User: The target is a bacterial Fido domain-containing protein: MNYLYPDQVLYIHDQVVAVSGGSLGLRDRSILESAVFRPQSSFGGLDLYPDLFTKAAVLCHSLILNHPFVDANKRAAYETLRVFLQINGRDISAKDGDKFDMLLAVSEKKMTVDQIAAWLEAHTKPLR
The starting design is a 63-residue minibinder: VHYSEEEKIKALLEALEIAKERELSGESLSSGGSSELEPSEEQTEAVRELFAEDSELTRRLNN

In silico complex, binder last:
Amino acid sequence: MNYLYPDQVLYIHDQVVAVSGGSLGLRDRSILESAVFRPQSSFGGLDLYPDLFTKAAVLCHSLILNHPFVDANKRAAYETLRVFLQINGRDISAKDGDKFDMLLAVSEKKMTVDQIAAWLEAHTKPLR
Amino acid sequence: VHYSEEEKIKALLEALEIAKERELSGESLSSGGSSELEPSEEQTEAVRELFAEDSELTRRLNN
Repeated sequence: MNYLYPDQVLYIHDQVVAVSGGSLGLRDRSILESAVFRPQSSFGGLDLYPDLFTKAAVLCHSLILNHPFVDANKRAAYETLRVFLQINGRDISAKDGDKFDMLLAVSEKKMTVDQIAAWLEAHTKPLR
Repeated sequence: VHYSEEEKIKALLEALEIAKERELSGESLSSGGSSELEPSEEQTEAVRELFAEDSELTRRLNN
């Protein structure tokens, strides 16, 4: 399992802003770190998020809801999610409308981590 | 210049490694015209093309 570091996610955010517009800026590094490290959370030596799609789901969910950036939080969360899957040998395969609907539903607190994970499992292919 | 999907993903992985090394080392930017811990202009361009593939999605997301 390959994980992202906070500065890697900040890099992704900054490139997303460069491509699509908006303002740079990190509101709070500790809330970025909390979201980025959450996929690795454990309790009593037990991995709280044991599978790839659940880890990807909690990363995306936490970035959207923690709102660590001044701008482009949903855009950065999506591209970070895609990059996390790519460094673990997968890629998202879905229509842009379906991606949009999923991300909006997450931001509106209408999807649990488990529901996001199920969506990802259904909409991901091997990276080749 | 246009990059293949493979070239864009390779550039992304290289840029991510540079970002990781900066975080773990805590290094300051070097003076003297060299960006030892920065992606090249070519790597940056390829990474931006990769993210531009999602341009319709990102335009709609606003935030």
How does it sit on the target?

Model: It lays two helices across a mostly helical surface. The first runs past target Val83, Tyr11, Gln8 and Tyr5. On the second, binder Phe51 nestles among target Ile12, Gln15, Glu79 and Val83, acidic side chains pair with target Arg82, and binder Leu57 and Leu61 meet a patch around target Phe100. All structures and binding effects here come from computation, not measurement.

User: If binder Ala19 were changed to Arg, would binding suffer?

Model: Yes, binding is predicted to suffer. Ala19, in the first helix, rests against target Gln8. Arginine also reaches target Tyr11, while binder Lys20 loses touch with Gln8. A long, charged side chain may cost more to confine here than the added contact repays.

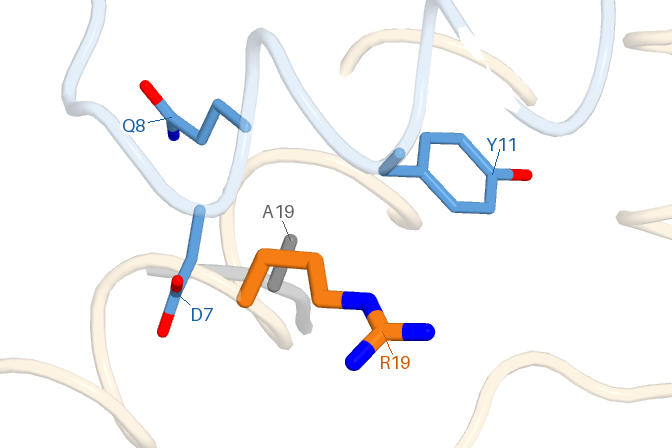
Binder Ala19 to Arg, with the old side chain in gray, the new one in orange, and target Asp7, Gln8 and Tyr11 in blue. Here and below, any dashes link polar atoms that lie close in one sampled model; the discussion ignores those that don't recur across predictions.

User: Would the Arg60 to Phe variant outcompete the parent sequence, still the starting design?

Model: No, it is expected to lose. Both side chains lie against target Phe100 from the second helix, so the contacts don't explain the drop.

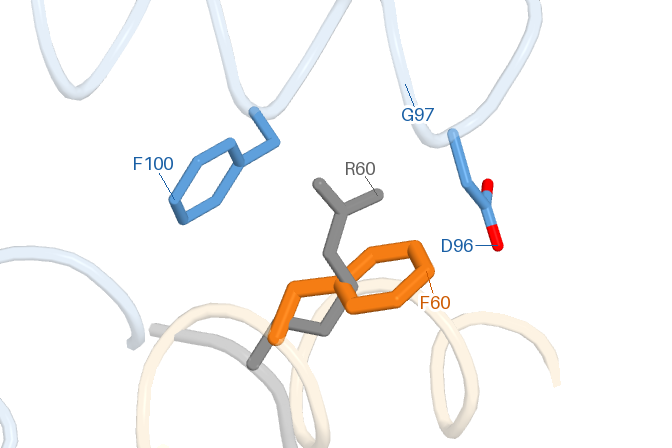
Binder Arg60 to Phe, beside target Asp96, Gly97 and Phe100.

User: Does Glu53 to Lys disrupt the binder's association with the target?

Model: Yes, modelled association is disrupted. Glu53, in the second helix, forms a salt bridge with target Arg82. Lysine puts a positive charge beside that arginine, and binder Glu5 loses its own bridge to it. Repulsion is a likely cause.

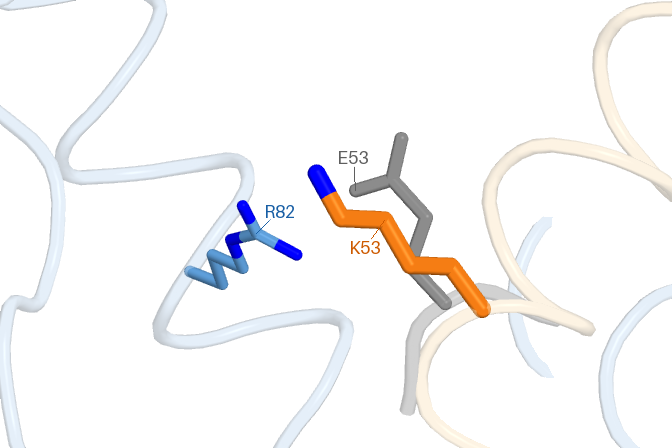
Binder Glu53 to Lys, beside target Arg82.

User: If Thr44 became Asn, would binding suffer?

Model: No, it is predicted to hold steady, and the parent sequence stays. Thr44, in the second helix, only grazes target Gln15, whereas asparagine hydrogen-bonds to target Tyr11. The bridge from binder Glu5 to target Arg82 disappears, so these changes may cancel, or neither may matter much.

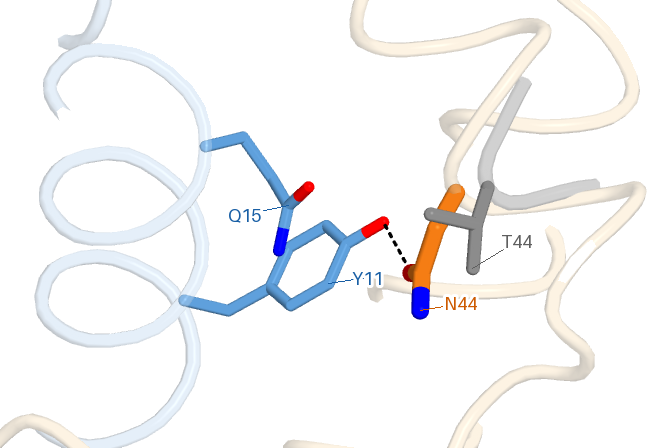
Binder Thr44 to Asn, near target Tyr11 and Gln15.

User: Would the Glu23 to Asp variant outcompete the parent sequence?

Model: No, the prediction is that it would lose. Both acids, on the first helix, touch target Tyr5, hydrogen-bond to the backbone of target Asp7 and pair with target Arg29. The shorter aspartate gives up target Pro6, and binder Glu5 again loses its bridge. Glutamate's extra reach probably fits this spot more comfortably.

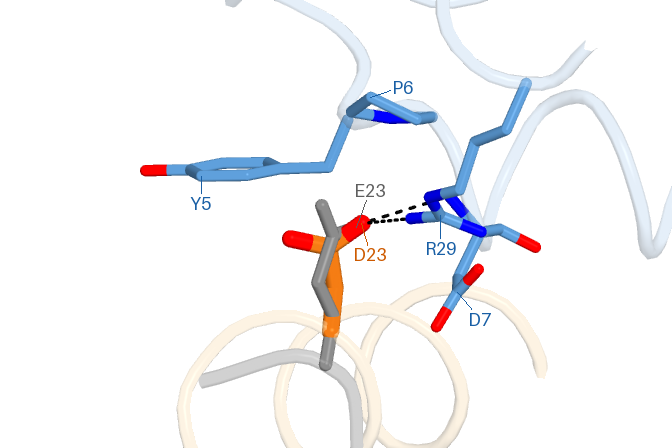
Binder Glu23 to Asp, among target Tyr5, Pro6, Asp7 and Arg29.

User: Does Ala19 to Ile disrupt association?

Model: No, association is predicted to be promoted, and this variant becomes the parent sequence. Where alanine meets only target Gln8, isoleucine also covers target Asp7 and Tyr11. Elsewhere, binder Leu13 reaches target Ile87, and binder Thr44 and the Leu50 backbone gain hydrogen bonds to target Tyr11 and Arg82, respectively, though binder Leu16 and Lys20 shed some packing. Arginine also reaches Tyr11, so the benefit seems to need a compact, nonpolar side chain.

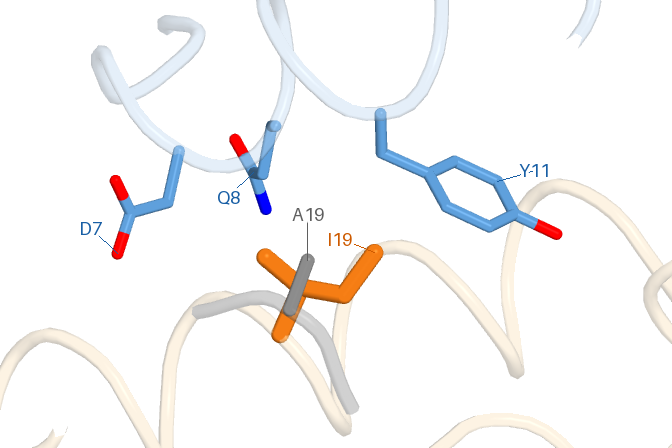
Binder Ala19 to Ile, beside target Asp7, Gln8 and Tyr11.

User: If Val47 were changed to Ala, would binding suffer?

Model: Yes, computed binding suffers. Val47, in the second helix, sits against target Gln15, while alanine merely brushes target Tyr11. Binder Arg48 picks up packing on Gln15, but apparently cannot replace valine's bulk.

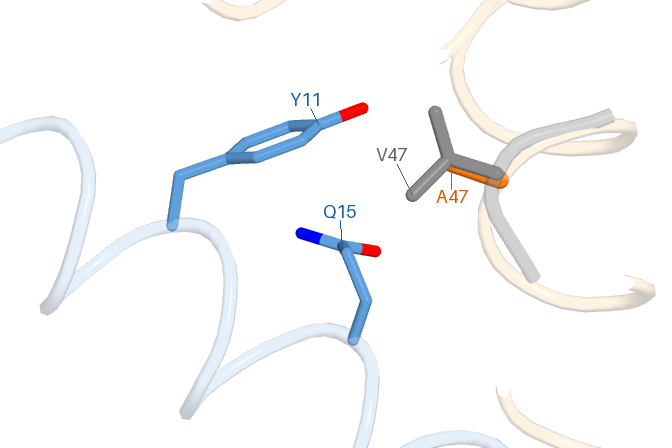
Binder Val47 to Ala, near target Tyr11 and Gln15.

User: Would a variant with Leu12 to Trp, Phe51 to Met and Leu57 to Phe outcompete the parent sequence?

Model: No, it is expected to lose by a wide margin. In the first helix, Trp12 keeps leucine's contact with target Val83. In the second, Met51 loses Val83, while Phe57 adds target Asp96 and Leu103. Binder Leu50 and Glu53 also lose their bonds to target Arg82. Removing the central ring or crowding its flanks could be responsible, but no single mutation can be blamed.

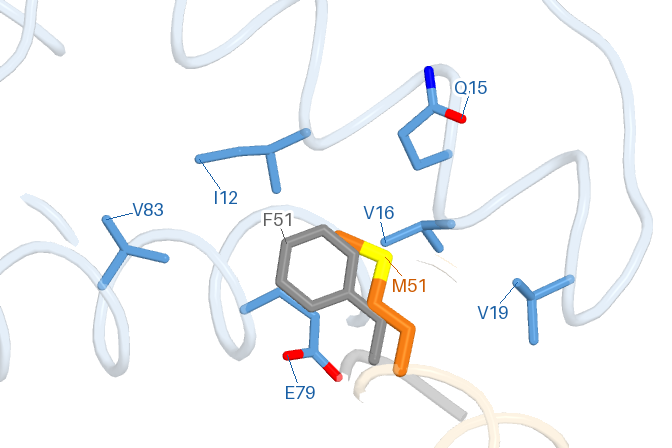
Binder Phe51 to Met, among target Ile12, Gln15, Val16, Val19, Glu79 and Val83.

User: Does Leu61 to Ile disrupt association?

Model: No, modelled association is essentially unaffected, and leucine stays. Near the end of the second helix, isoleucine keeps target Lys74, Arg75 and Phe100 but misses target Leu103, suggesting that this contact is dispensable.

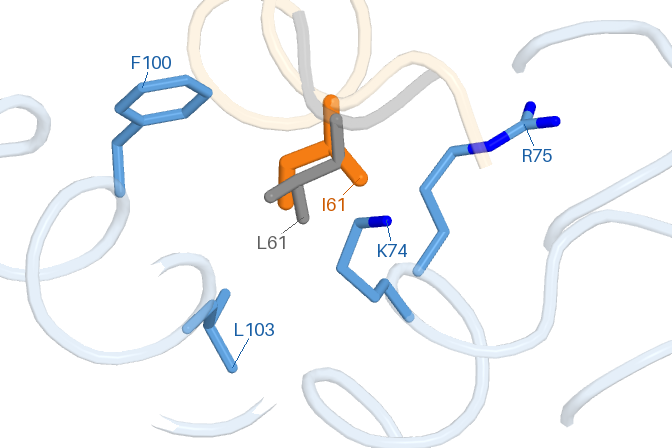
Binder Leu61 to Ile, among target Lys74, Arg75, Phe100 and Leu103.

User: If Leu50 to Phe, Thr58 to Leu and Asn62 to Ala were made together, would binding suffer?

Model: No, predicted binding actually improves, and all three join Ile19 in the parent sequence. They lie in the second helix. Phe50 keeps target Arg82 and adds target Gln86. Thr58 touches only target Arg75, whereas leucine extends to target Val16, Ser20 and Glu79. Ala62 settles against Arg75, which asparagine hardly reaches. Broader nonpolar packing, including against the carbon stems of charged side chains, may explain the gain, though this variant cannot apportion credit.

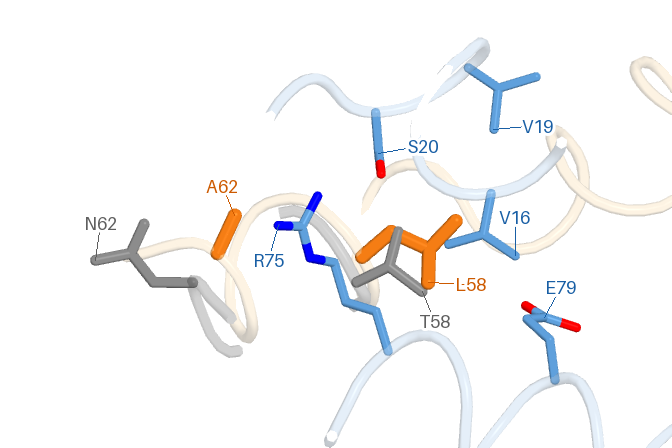
Binder Thr58 to Leu and Asn62 to Ala, near target Val16, Val19, Ser20, Arg75 and Glu79.

User: Would the Leu57 to Arg variant outcompete this new parent sequence?

Model: No, it is predicted to lose. Leu57, in the second helix, nestles against target Tyr78, Lys99 and Phe100. Arginine trades all that for a salt bridge with target Asp96. Although binder Asp54 picks up Tyr78 and Lys99, the new pairings seem a poor substitute for leucine's hydrophobic fit.

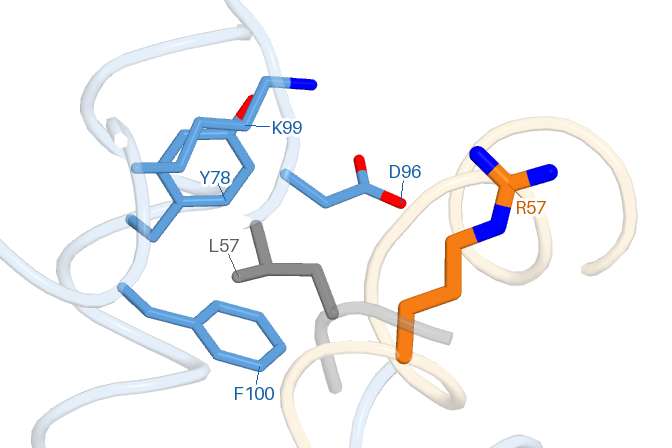
Binder Leu57 to Arg, among target Tyr78, Asp96, Lys99 and Phe100.

User: Does Ala15 to Glu disrupt association?

Model: Yes, computed association is disrupted. Both residues meet target Tyr11 from the first helix, but with glutamate, Pro39 in the binder's loop leaves that ring and binder Phe51 loses target Val16. Either size or charge could be the trouble.

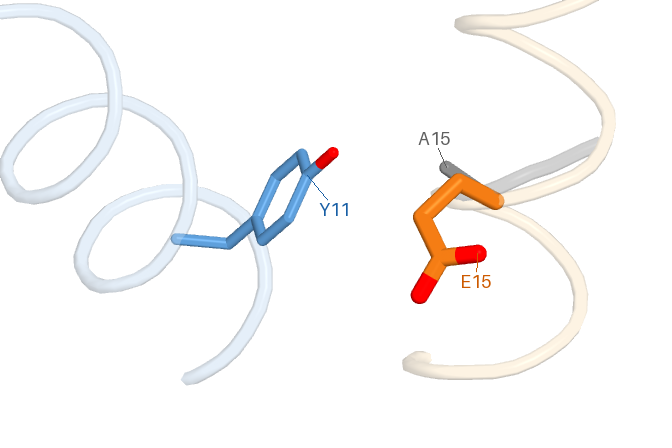
Binder Ala15 to Glu, beside target Tyr11.

User: If Ala15 became Leu instead, would binding suffer?

Model: Yes, binding is expected to suffer. Leucine also touches target Tyr11, and binder Pro39 again loses it, while binder Val47 and Arg48 let go of target Gln15. With charged and nonpolar replacements both falling short, limited room is the likelier explanation.

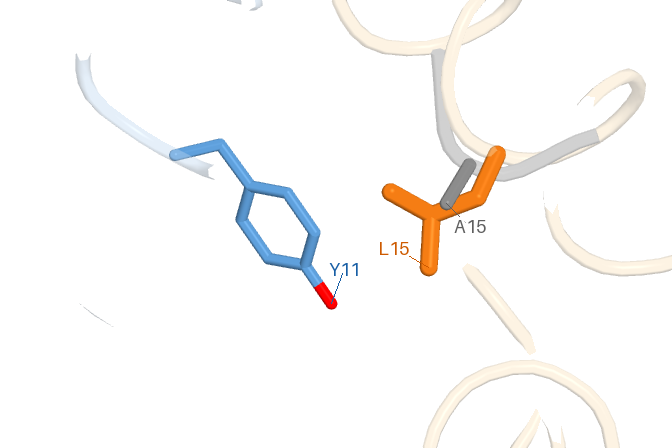
Binder Ala15 to Leu, beside target Tyr11.

User: Would a variant with Lys20 to Glu, Asp54 to Thr and Leu58 to Met outcompete the parent sequence?

Model: No, it is predicted to lose heavily. Glu20 still lies against target Tyr5 from the first helix. In the second, Thr54 hydrogen-bonds to target Glu79 but forfeits aspartate's salt bridge to target Arg82, and Met58 loses target Val16. The missing bridge is a plausible cause, but the mutations' effects can't be separated.

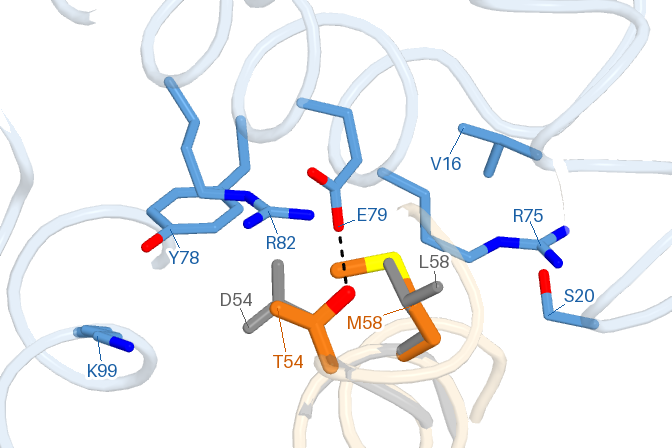
Binder Leu58 to Met and Asp54 to Thr, near target Val16, Ser20, Arg75, Glu79 and Arg82.

User: Does reverting Phe50 to Leu disrupt association?

Model: No, predicted association is about the same, and Phe50 stays. Leucine loses target Gln86 but keeps the packing and backbone hydrogen bond with target Arg82. Binder Leu58 sheds some contacts, while binder Glu5 and Thr44 regain polar ones. The earlier gain therefore probably owes more to Leu58, Ala62 or both.

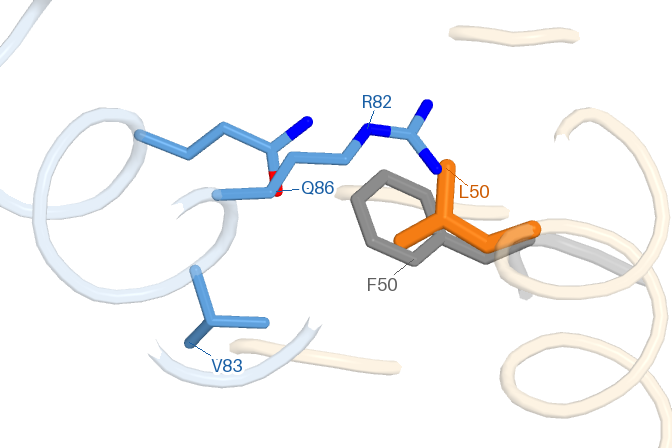
Binder Phe50 to Leu, beside target Arg82, Val83 and Gln86.

User: If Leu16 to Ser, Asp54 to Asn and Leu57 to Pro were combined, would binding suffer?

Model: Yes, modelled binding suffers, and the binder shifts on the target. In the first helix, Ser16 adds target Tyr11 but loses the backbone hydrogen bond to target Gln8. In the second, Asn54 leaves target Glu79 and Arg82 for Tyr78 and Lys99, and Pro57 exchanges leucine's contacts for target Asp96. Proline may also distort the helix, though any of the three could contribute.

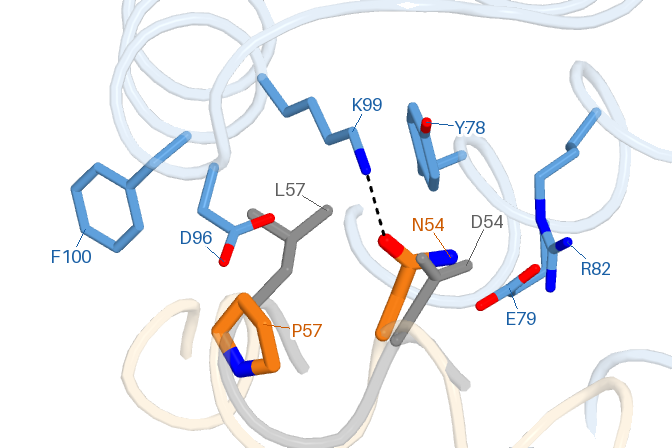
Binder Asp54 to Asn and Leu57 to Pro, near target Tyr78, Glu79, Arg82, Asp96, Lys99 and Phe100.

User: Which design comes out best?

Model: The one carrying Ala19 to Ile, Leu50 to Phe, Thr58 to Leu and Asn62 to Ala, which has a confidently modelled interface and is predicted to bind better than the start: VHYSEEEKIKALLEALEIIKERELSGESLSSGGSSELEPSEEQTEAVREFFAEDSELLRRLAN

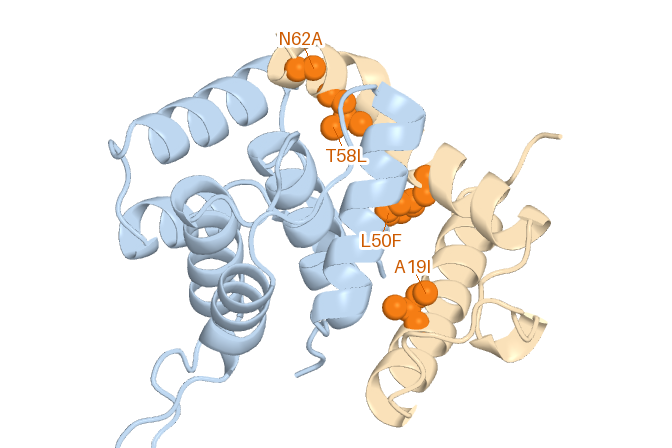
The whole final complex, with the target pale blue, the binder pale orange and side chains that differ from the start as orange spheres.

User: What does this target want from a binder?

Model: The predictions favor closely fitted nonpolar side chains. Around target Gln8, Tyr11 and Gln15, that means a small binder Ala15 with branched Ile19 and Val47. Along the second helix, they favor Leu57 against target Tyr78 and Phe100, and Leu58 with Ala62 against target Arg75. Binder Phe51 looks central, though it is never changed alone. Binder position 50 accepts Leu or Phe, and position 61 Leu or Ile.

Among the binder's charged residues, they favor keeping Arg60, Glu23 facing target Arg29, and Glu53, probably with Asp54, facing target Arg82. They argue against bulk at binder position 15, shorter side chains at 23 and 47, and positive charge at 19, 53 and 57, even when it brings a new salt bridge.